Q: What is the target, and where does the binder sit on it? Here are the starting sequences.

Target: MKPLACETTLALCGLEPPEPMERVLAALRTLAHDAYLRMVIDREPVPLFALLSRGGFEYEVRGPASGRYEIDIWRHG

Starting nanobody: QVQLVESGGGLVQAGGSLRLSCAASGRTSSIYQVGWFRQAPGKEREIVGAIRWDGRGRYYADSVRGRVTISRDYAQNTVYLQMNSLKPEDTAVYYCAAPLPGTGSLWRFRGGSVYWGQGTQVTVSS

The predicted pose of the binder on its target:
Amino acid sequence: MKPLACETTLALCGLEPPEPMERVLAALRTLAHDAYLRMVIDREPVPLFALLSRGGFEYEVRGPASGRYEIDIWRHG
Amino acid sequence: QVQLVESGGGLVQAGGSLRLSCAASGRTSSIYQVGWFRQAPGKEREIVGAIRWDGRGRYYADSVRGRVTISRDYAQNTVYLQMNSLKPEDTAVYYCAAPLPGTGSLWRFRGGSVYWGQGTQVTVSS
Repeated sequence: MKPLACETTLALCGLEPPEPMERVLAALRTLAHDAYLRMVIDREPVPLFALLSRGGFEYEVRGPASGRYEIDIWRHG
Repeated sequence: QVQLVESGGGLVQAGGSLRLSCAASGRTSSIYQVGWFRQAPGKEREIVGAIRWDGRGRYYADSVRGRVTISRDYAQNTVYLQMNSLKPEDTAVYYCAAPLPGTGSLWRFRGGSVYWGQGTQVTVSS
């Protein structure tokens, strides 16, 4: 189940690869089991989704709204 | 050879809730995601949301923000669309869809190689 608490929100719009990916992965390493990470980005980060599944994460994608996607990520389990 | 059958549509009052089901059969091992779409009279078919077959990733269109949840029952090969706080503008025929393996993008069911269900009518009265 998706946790109720958002640990942090990463503002990733306007950043060039590989920085958005690096920042997300770094934040996920320390993500608490009772919280989710939110990322806001101006393109759909397709390569990330496979990494999340393999890394034991679940996610929800919303958007686009005004060119932005919101993605919430939490640990599976 | 995937077959999809929607059920659970009907008449509901505004503010109400409804759960739609999409039962998959046939070569279900080839399914990698299932999407829910709707088409109102005189409008183009639009995506409502999608779920990966493994249940770990979900997508929701902005138009249904905060009002829908998509889930999957692995034992029954069934995907659910739970809709809450229904509005008259949600009135439409709802379809589930599964792209053929290797032919679709995640959340994007373009390209014509998609299995579609027959649809289920949802009517929201004021």

A: It is a DUF2249 domain-containing protein from Burkholderiales. The site covers an exposed strand, a neighbouring helix and nearby loops. The structures and binding effects described here may be plausible, but all are computed rather than measured.

With each chain numbered sequentially, not by an antibody scheme, binder Arg56 and Arg58 in CDR2 and framework Tyr60 pair backbone to backbone with the target strand at Tyr59 and Val61. Binder Arg58 also forms a salt bridge with target Glu58, while Trp107 and Arg108 in CDR3 meet target Glu44.

Q: Gain, loss or no change from Gly104→His with Trp107→Leu?

A: A large predicted gain, and this mutant becomes the working design. In CDR3, His104 rests against target Val46, where glycine has no lasting contact. Leu107 gives up tryptophan's hydrogen bond to target Glu44 and its contact with Val61, lying against Glu44 and Tyr69. Binder Leu106 now reaches target Val61 and makes a backbone hydrogen bond to Glu44. The loop seems to settle better, though neither swap can take sole credit.

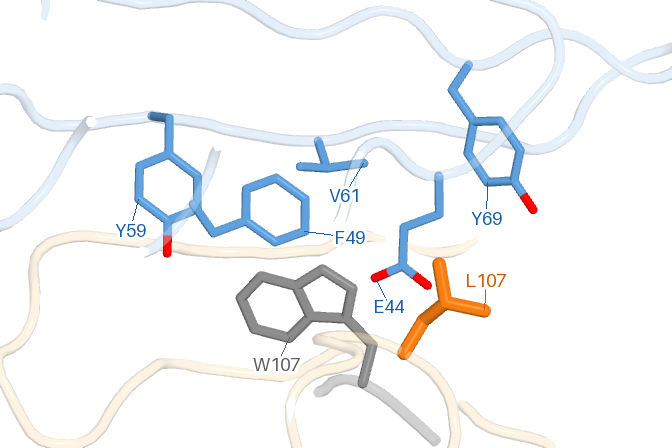
Trp107→Leu is shown with the old side chain gray, the new one orange, and target Glu44, Phe49, Tyr59, Val61 and Tyr69 blue. Dashes in these pictures mark polar contacts in a single prediction; the discussion ignores those that don't recur across predictions.

Q: I'd welcome your opinion on whether Gly55→Lys pushes affinity up or down.

A: Neither direction, the prediction suggests, so Gly55 stays. This CDR2 position only grazes target Glu58 with either residue. The added positive charge finds no firm partner, and binder Arg58 loses its salt bridge to that glutamate.

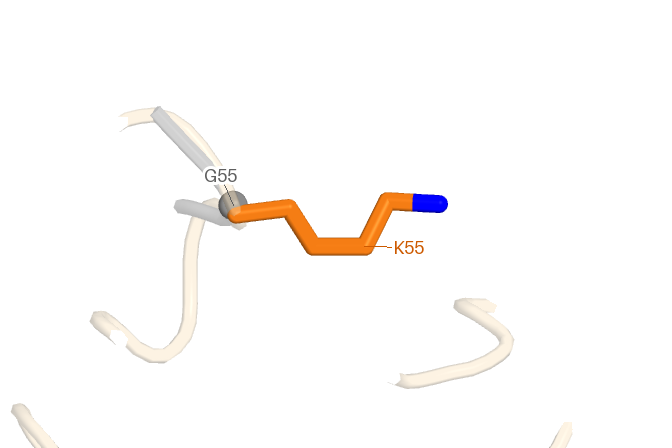
Gly55→Lys is shown with no target residue near enough to draw.

Q: What happens to binding if we go with Arg56→His and Arg58→Met?

A: Predicted binding gets much weaker, so both arginines stay. Besides their strand pairing and salt bridge, they supply a hydrogen bond to the backbone of target Ser53 and packing against Glu58 and His76. The mutant cannot be placed reliably on the target, leaving it unclear which interactions fail.

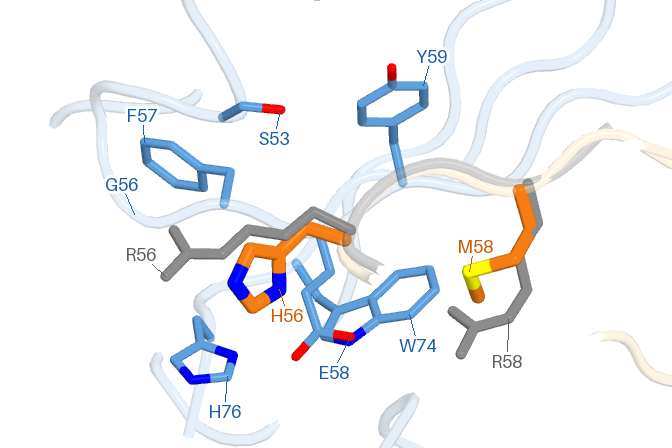
Arg56→His and Arg58→Met appear beside target Ser53, Glu58, Tyr59 and His76.

Q: Gain, loss or no change from His104→Gly with Leu107→Ile?

A: A large predicted loss, and neither is kept. Gly104 lets go of target Val46, and Ile107 retains Glu44 but not Tyr69. Binder Leu106 also loses its hold on target Glu44 and Val61. New contacts elsewhere, including binder Arg52 with target Ser53 and Tyr59, apparently cannot offset the looser CDR3.

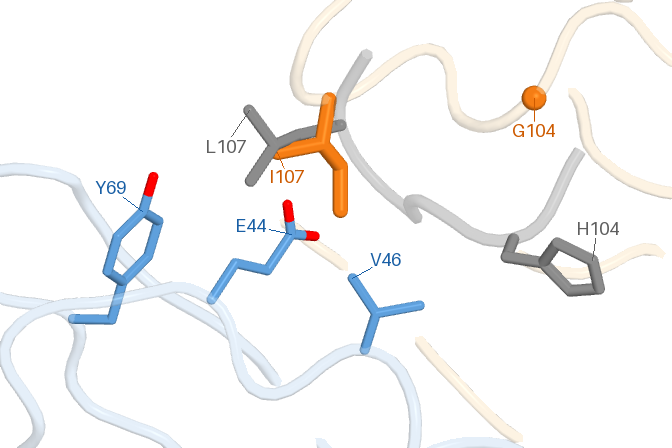
His104→Gly and Leu107→Ile appear with target Glu44, Val46 and Tyr69.

Q: In your opinion, does Arg56→Pro push affinity up or down?

A: Far down in the prediction, so it is dropped. No dependable bound arrangement emerges. Arg56 pairs with the backbone of target Tyr59, and proline, with its constrained ring and missing amide hydrogen, plausibly disrupts that pairing.

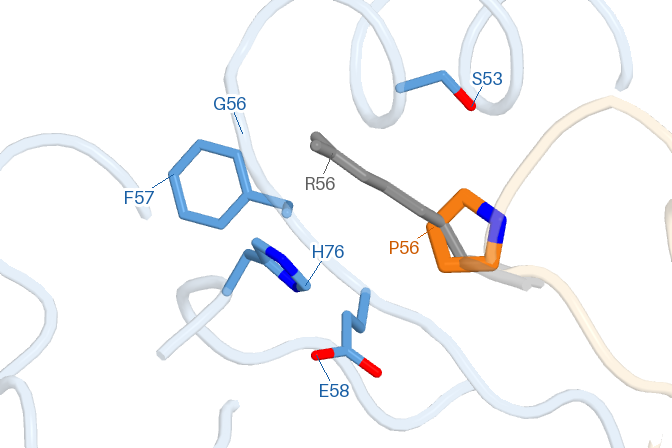
Arg56→Pro is drawn near target Ser53, Glu58 and His76.

Q: What happens to binding with Ser105→Gly and Leu106→Gly?

A: Nothing really; predicted binding is roughly unchanged, and the working design stands. These CDR3 positions lose their hydrogen bonds to target Glu44 and their packing against Val61. However, binder Leu107 shifts from target Glu44 and Tyr69 to Phe49 and Tyr59, which may compensate.

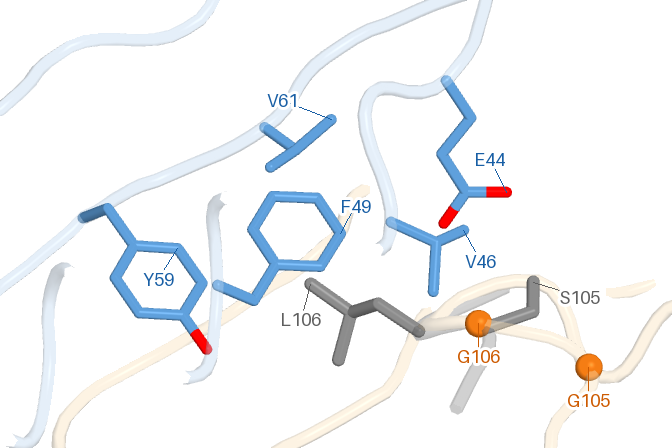
Ser105→Gly and Leu106→Gly appear with target Glu44, Val46, Phe49, Tyr59 and Val61.

Q: Gain, loss or no change from Leu106→His?

A: A predicted loss, so leucine stays. Histidine hydrogen-bonds to target Glu44 and touches Val46, but gives up Val61. Binder Ser105 loses its own bond to Glu44, and Leu107 changes partners. A polar ring may compete for the glutamate and unsettle the loop.

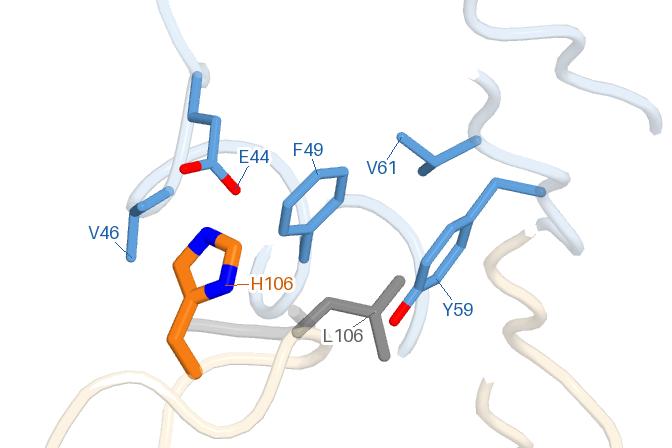
Leu106→His is drawn among target Glu44, Val46, Phe49, Tyr59 and Val61.

Q: Would you expect Leu106→Phe to push affinity up or down?

A: Up, as modelled, and this becomes the working design. Phenylalanine preserves the backbone hydrogen bond to target Glu44 and the Val61 contact, and adds target Phe49 and Tyr59. Its larger, nonpolar ring probably fills this hydrophobic patch better, even though binder Leu107 slips off Glu44.

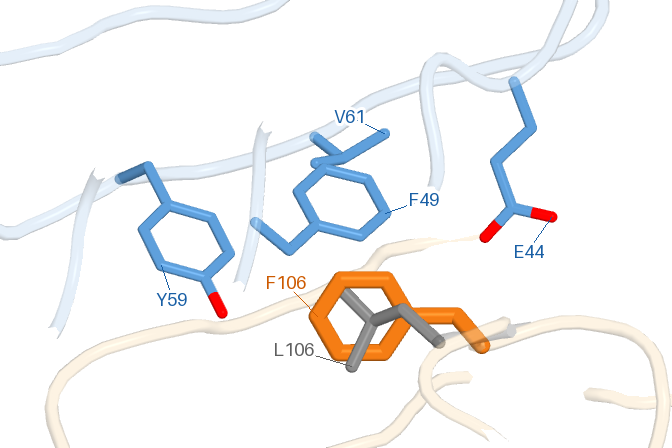
Leu106→Phe is drawn among target Glu44, Phe49, Tyr59 and Val61.

Q: What happens if we go with Gly55→Tyr and Arg58→Tyr?

A: Binding is predicted to weaken greatly, and both are discarded. Arg58 pairs with the backbone of target Tyr59 and Val61, whereas the mutant has no trustworthy placement. Bulky rings may fit poorly along this part of CDR2, but their effects cannot be separated here.

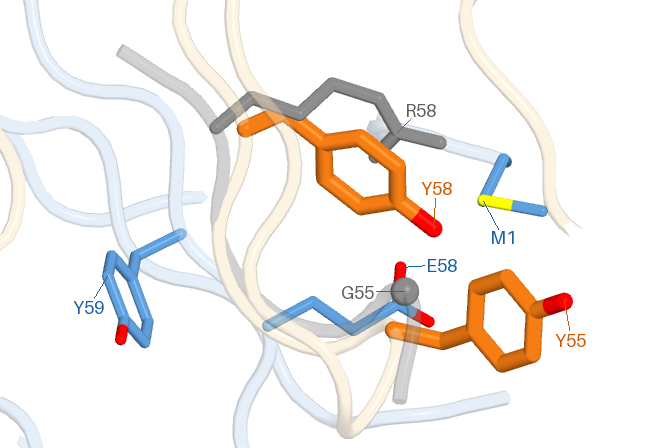
Gly55→Tyr and Arg58→Tyr appear with target Met1, Glu58 and Tyr59.

Q: Gain, loss or no change from Arg56→Asn?

A: No real change is predicted, so Arg56 remains. Asparagine maintains the backbone bond to target Tyr59 and leans on Glu58 in place of His76. Set beside the proline mutant, this suggests that the backbone matters more here than the positive charge.

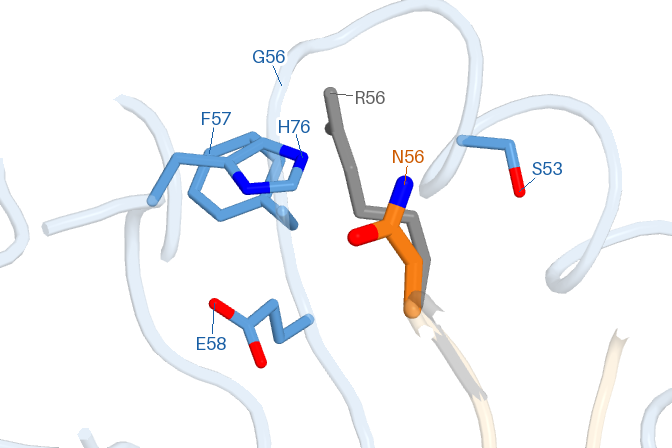
Arg56→Asn is drawn near target Ser53, Glu58 and His76.

Q: I'd welcome your view on whether Arg58→Tyr alone moves affinity up or down.

A: Sharply down, by the prediction, and it is not kept. Both residues make the same backbone bonds to target Tyr59 and Val61, so the contacts do not explain the drop. Arginine's charge may suit the nearby target Glu58 and Glu60 even without a persistent salt bridge.

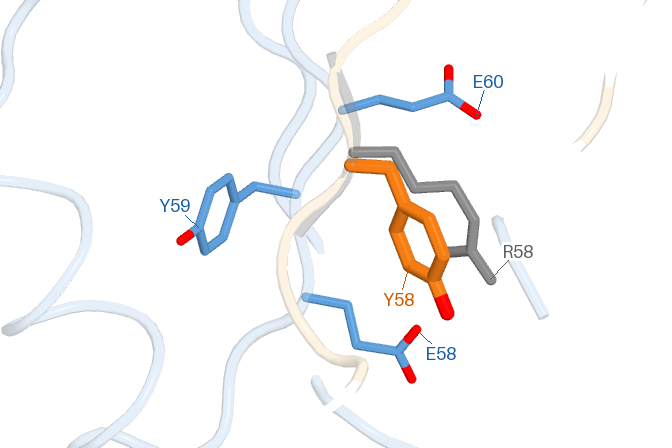
Arg58→Tyr is shown alongside target Glu58, Tyr59 and Glu60.

Q: What happens to binding with Leu100→Val and Leu107→Val?

A: It is predicted to improve, and both CDR3 swaps enter the working design. Val107 nestles against target Glu44 as well as Tyr69, where leucine meets only Tyr69. Position 100 has no stable target contact either way. A compact residue may fit better beside binder Phe106, but Val100 could contribute through loop shape.

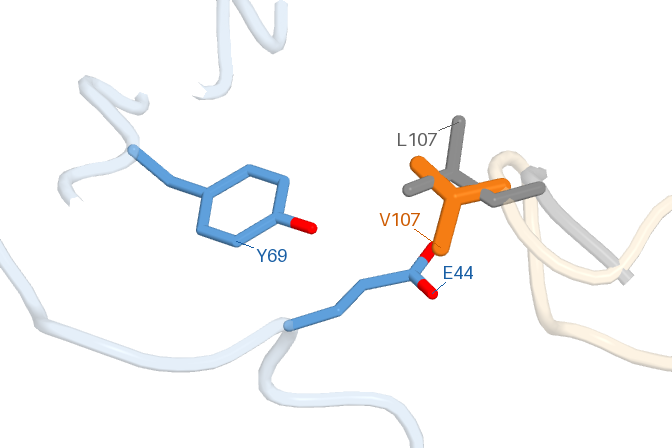
Leu107→Val is shown with target Glu44 and Tyr69.

Q: Gain, loss or no change from the binder's Tyr59→Thr?

A: A large predicted loss, so this CDR2 tyrosine stays. It lies against target Val61 and Gly63 and hydrogen-bonds to the Gly63 backbone. Threonine retains only Val61, presumably being too short to reach further. Binder Phe106 also loses target Val61, and Val107 loses Glu44.

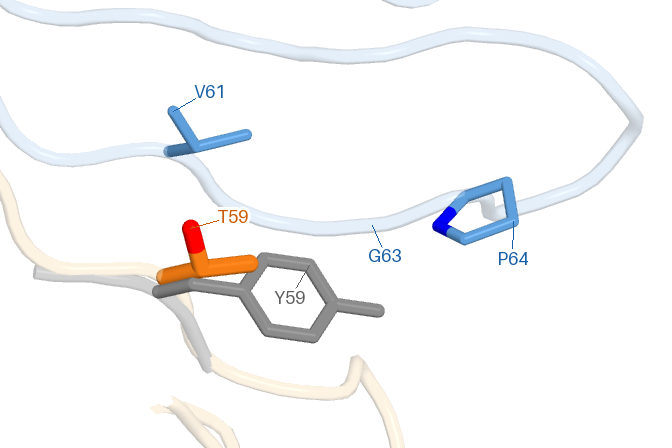
Binder Tyr59→Thr appears beside target Val61, Gly63 and Pro64.

Q: Do you think Arg52→Ala with Gly57→Val pushes affinity up or down?

A: Predicted affinity goes far down, and neither is kept. In CDR2, Arg52 hydrogen-bonds to target Tyr59, which Gly57 just brushes. The mutant's position on the target is uncertain, so the cause could be the missing bond, crowding from valine, or both.

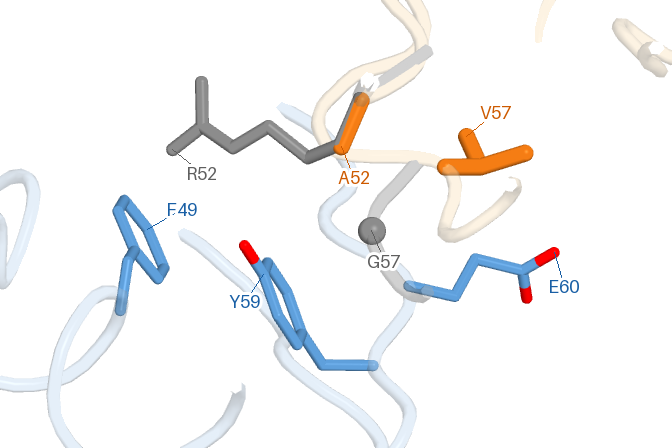
The Arg52→Ala and Gly57→Val mutant is overlaid on the earlier design's pose, with target Phe49, Tyr59 and Glu60.

Q: What happens if we go with Gly57→Ala and Arg58→Lys?

A: Modelled binding gets much weaker, so the working design stands. Alanine presses against target Tyr59, and lysine keeps the strand pairing but lacks the salt bridge to Glu58. Binder Arg56 trades its bond to target Ser53 for one to His76, and Phe106 loses target Val61. Even these conservative swaps seem to shift the interface, though either could be responsible.

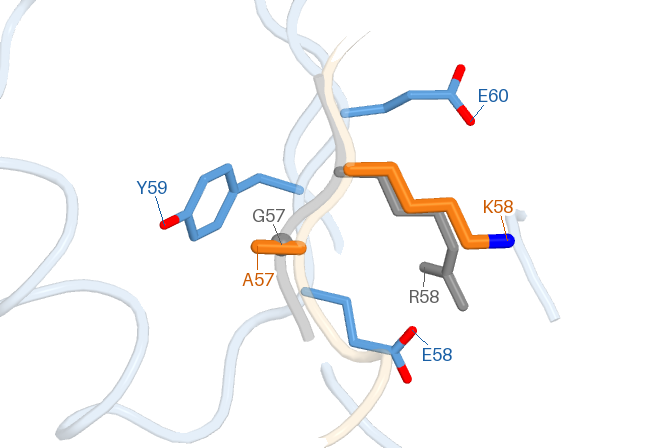
Gly57→Ala and Arg58→Lys appear with target Glu58, Tyr59 and Glu60.

Q: Gain, loss or no change from Gly57→Phe?

A: A large predicted loss, so glycine stays. Its light touch on target Tyr59 gives way to a complex that cannot be modelled with confidence. There may be little room for a side chain, or CDR2 may need a backbone shape that glycine adopts easily.

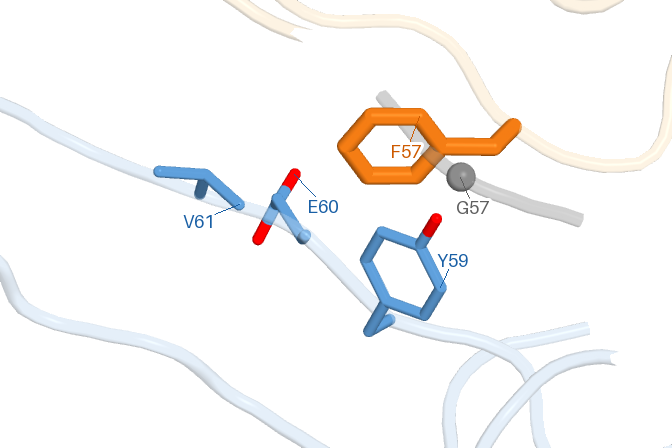
Gly57→Phe is shown alongside target Tyr59, Glu60 and Val61.

Q: What is your opinion of binder Tyr59→Ile with Val107→Ile: affinity up or down?

A: Far down, as computed, and neither is carried forward. Ile59 touches target Val61 but loses the packing and hydrogen bond at Gly63, as threonine does. Ile107 only skims target Glu44 and Tyr69, where valine sits snugly. Both may contribute, despite a new contact between binder Arg65 and target Arg62.

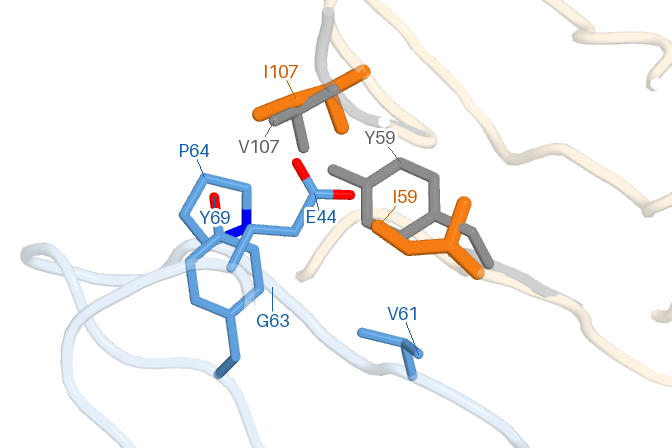
Tyr59→Ile and Val107→Ile appear with target Glu44, Val61, Gly63, Pro64 and Tyr69.

Q: Which design comes out best overall?

A: The one carrying Leu100→Val, Gly104→His, Leu106→Phe and Trp107→Val, all in CDR3. It is predicted to bind far better than the start, with a confidently modelled interface.

Final nanobody: QVQLVESGGGLVQAGGSLRLSCAASGRTSSIYQVGWFRQAPGKEREIVGAIRWDGRGRYYADSVRGRVTISRDYAQNTVYLQMNSLKPEDTAVYYCAAPVPGTHSFVRFRGGSVYWGQGTQVTVSS

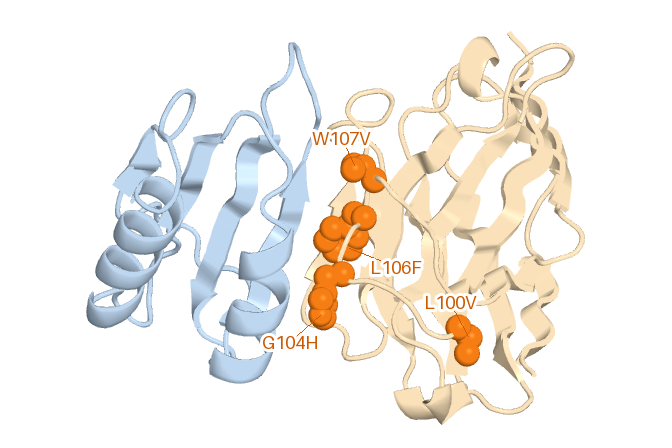
The whole final complex shows the target in pale blue, the binder in pale orange, and side chains that differ from the start as orange spheres.

Q: What does this target want from a binder?

A: The predictions favor a CDR2 that pairs its backbone with the target strand at Tyr59 and Val61. Binder position 56 accepts arginine or asparagine, but proline fares badly. Glycine is preferred at 57, arginine at 58 near the target's glutamates, and tyrosine at 59 to reach target Gly63. Aromatic rings at 57 or 58 and shorter, branched residues at 59 are best avoided.

In CDR3, they favor phenylalanine at 106, against target Phe49, Tyr59 and Val61, with its backbone bonded to Glu44. Histidine is disfavored there, although glycines at 105 and 106 together do about as well as serine and leucine. The best design also has His104 against the target helix, now at Ala50, and a compact Val107 against target Glu44 and Tyr69, while both mutants with Ile107 fare poorly. The preferences at 104 and 107 are less certain, because they rest on paired swaps.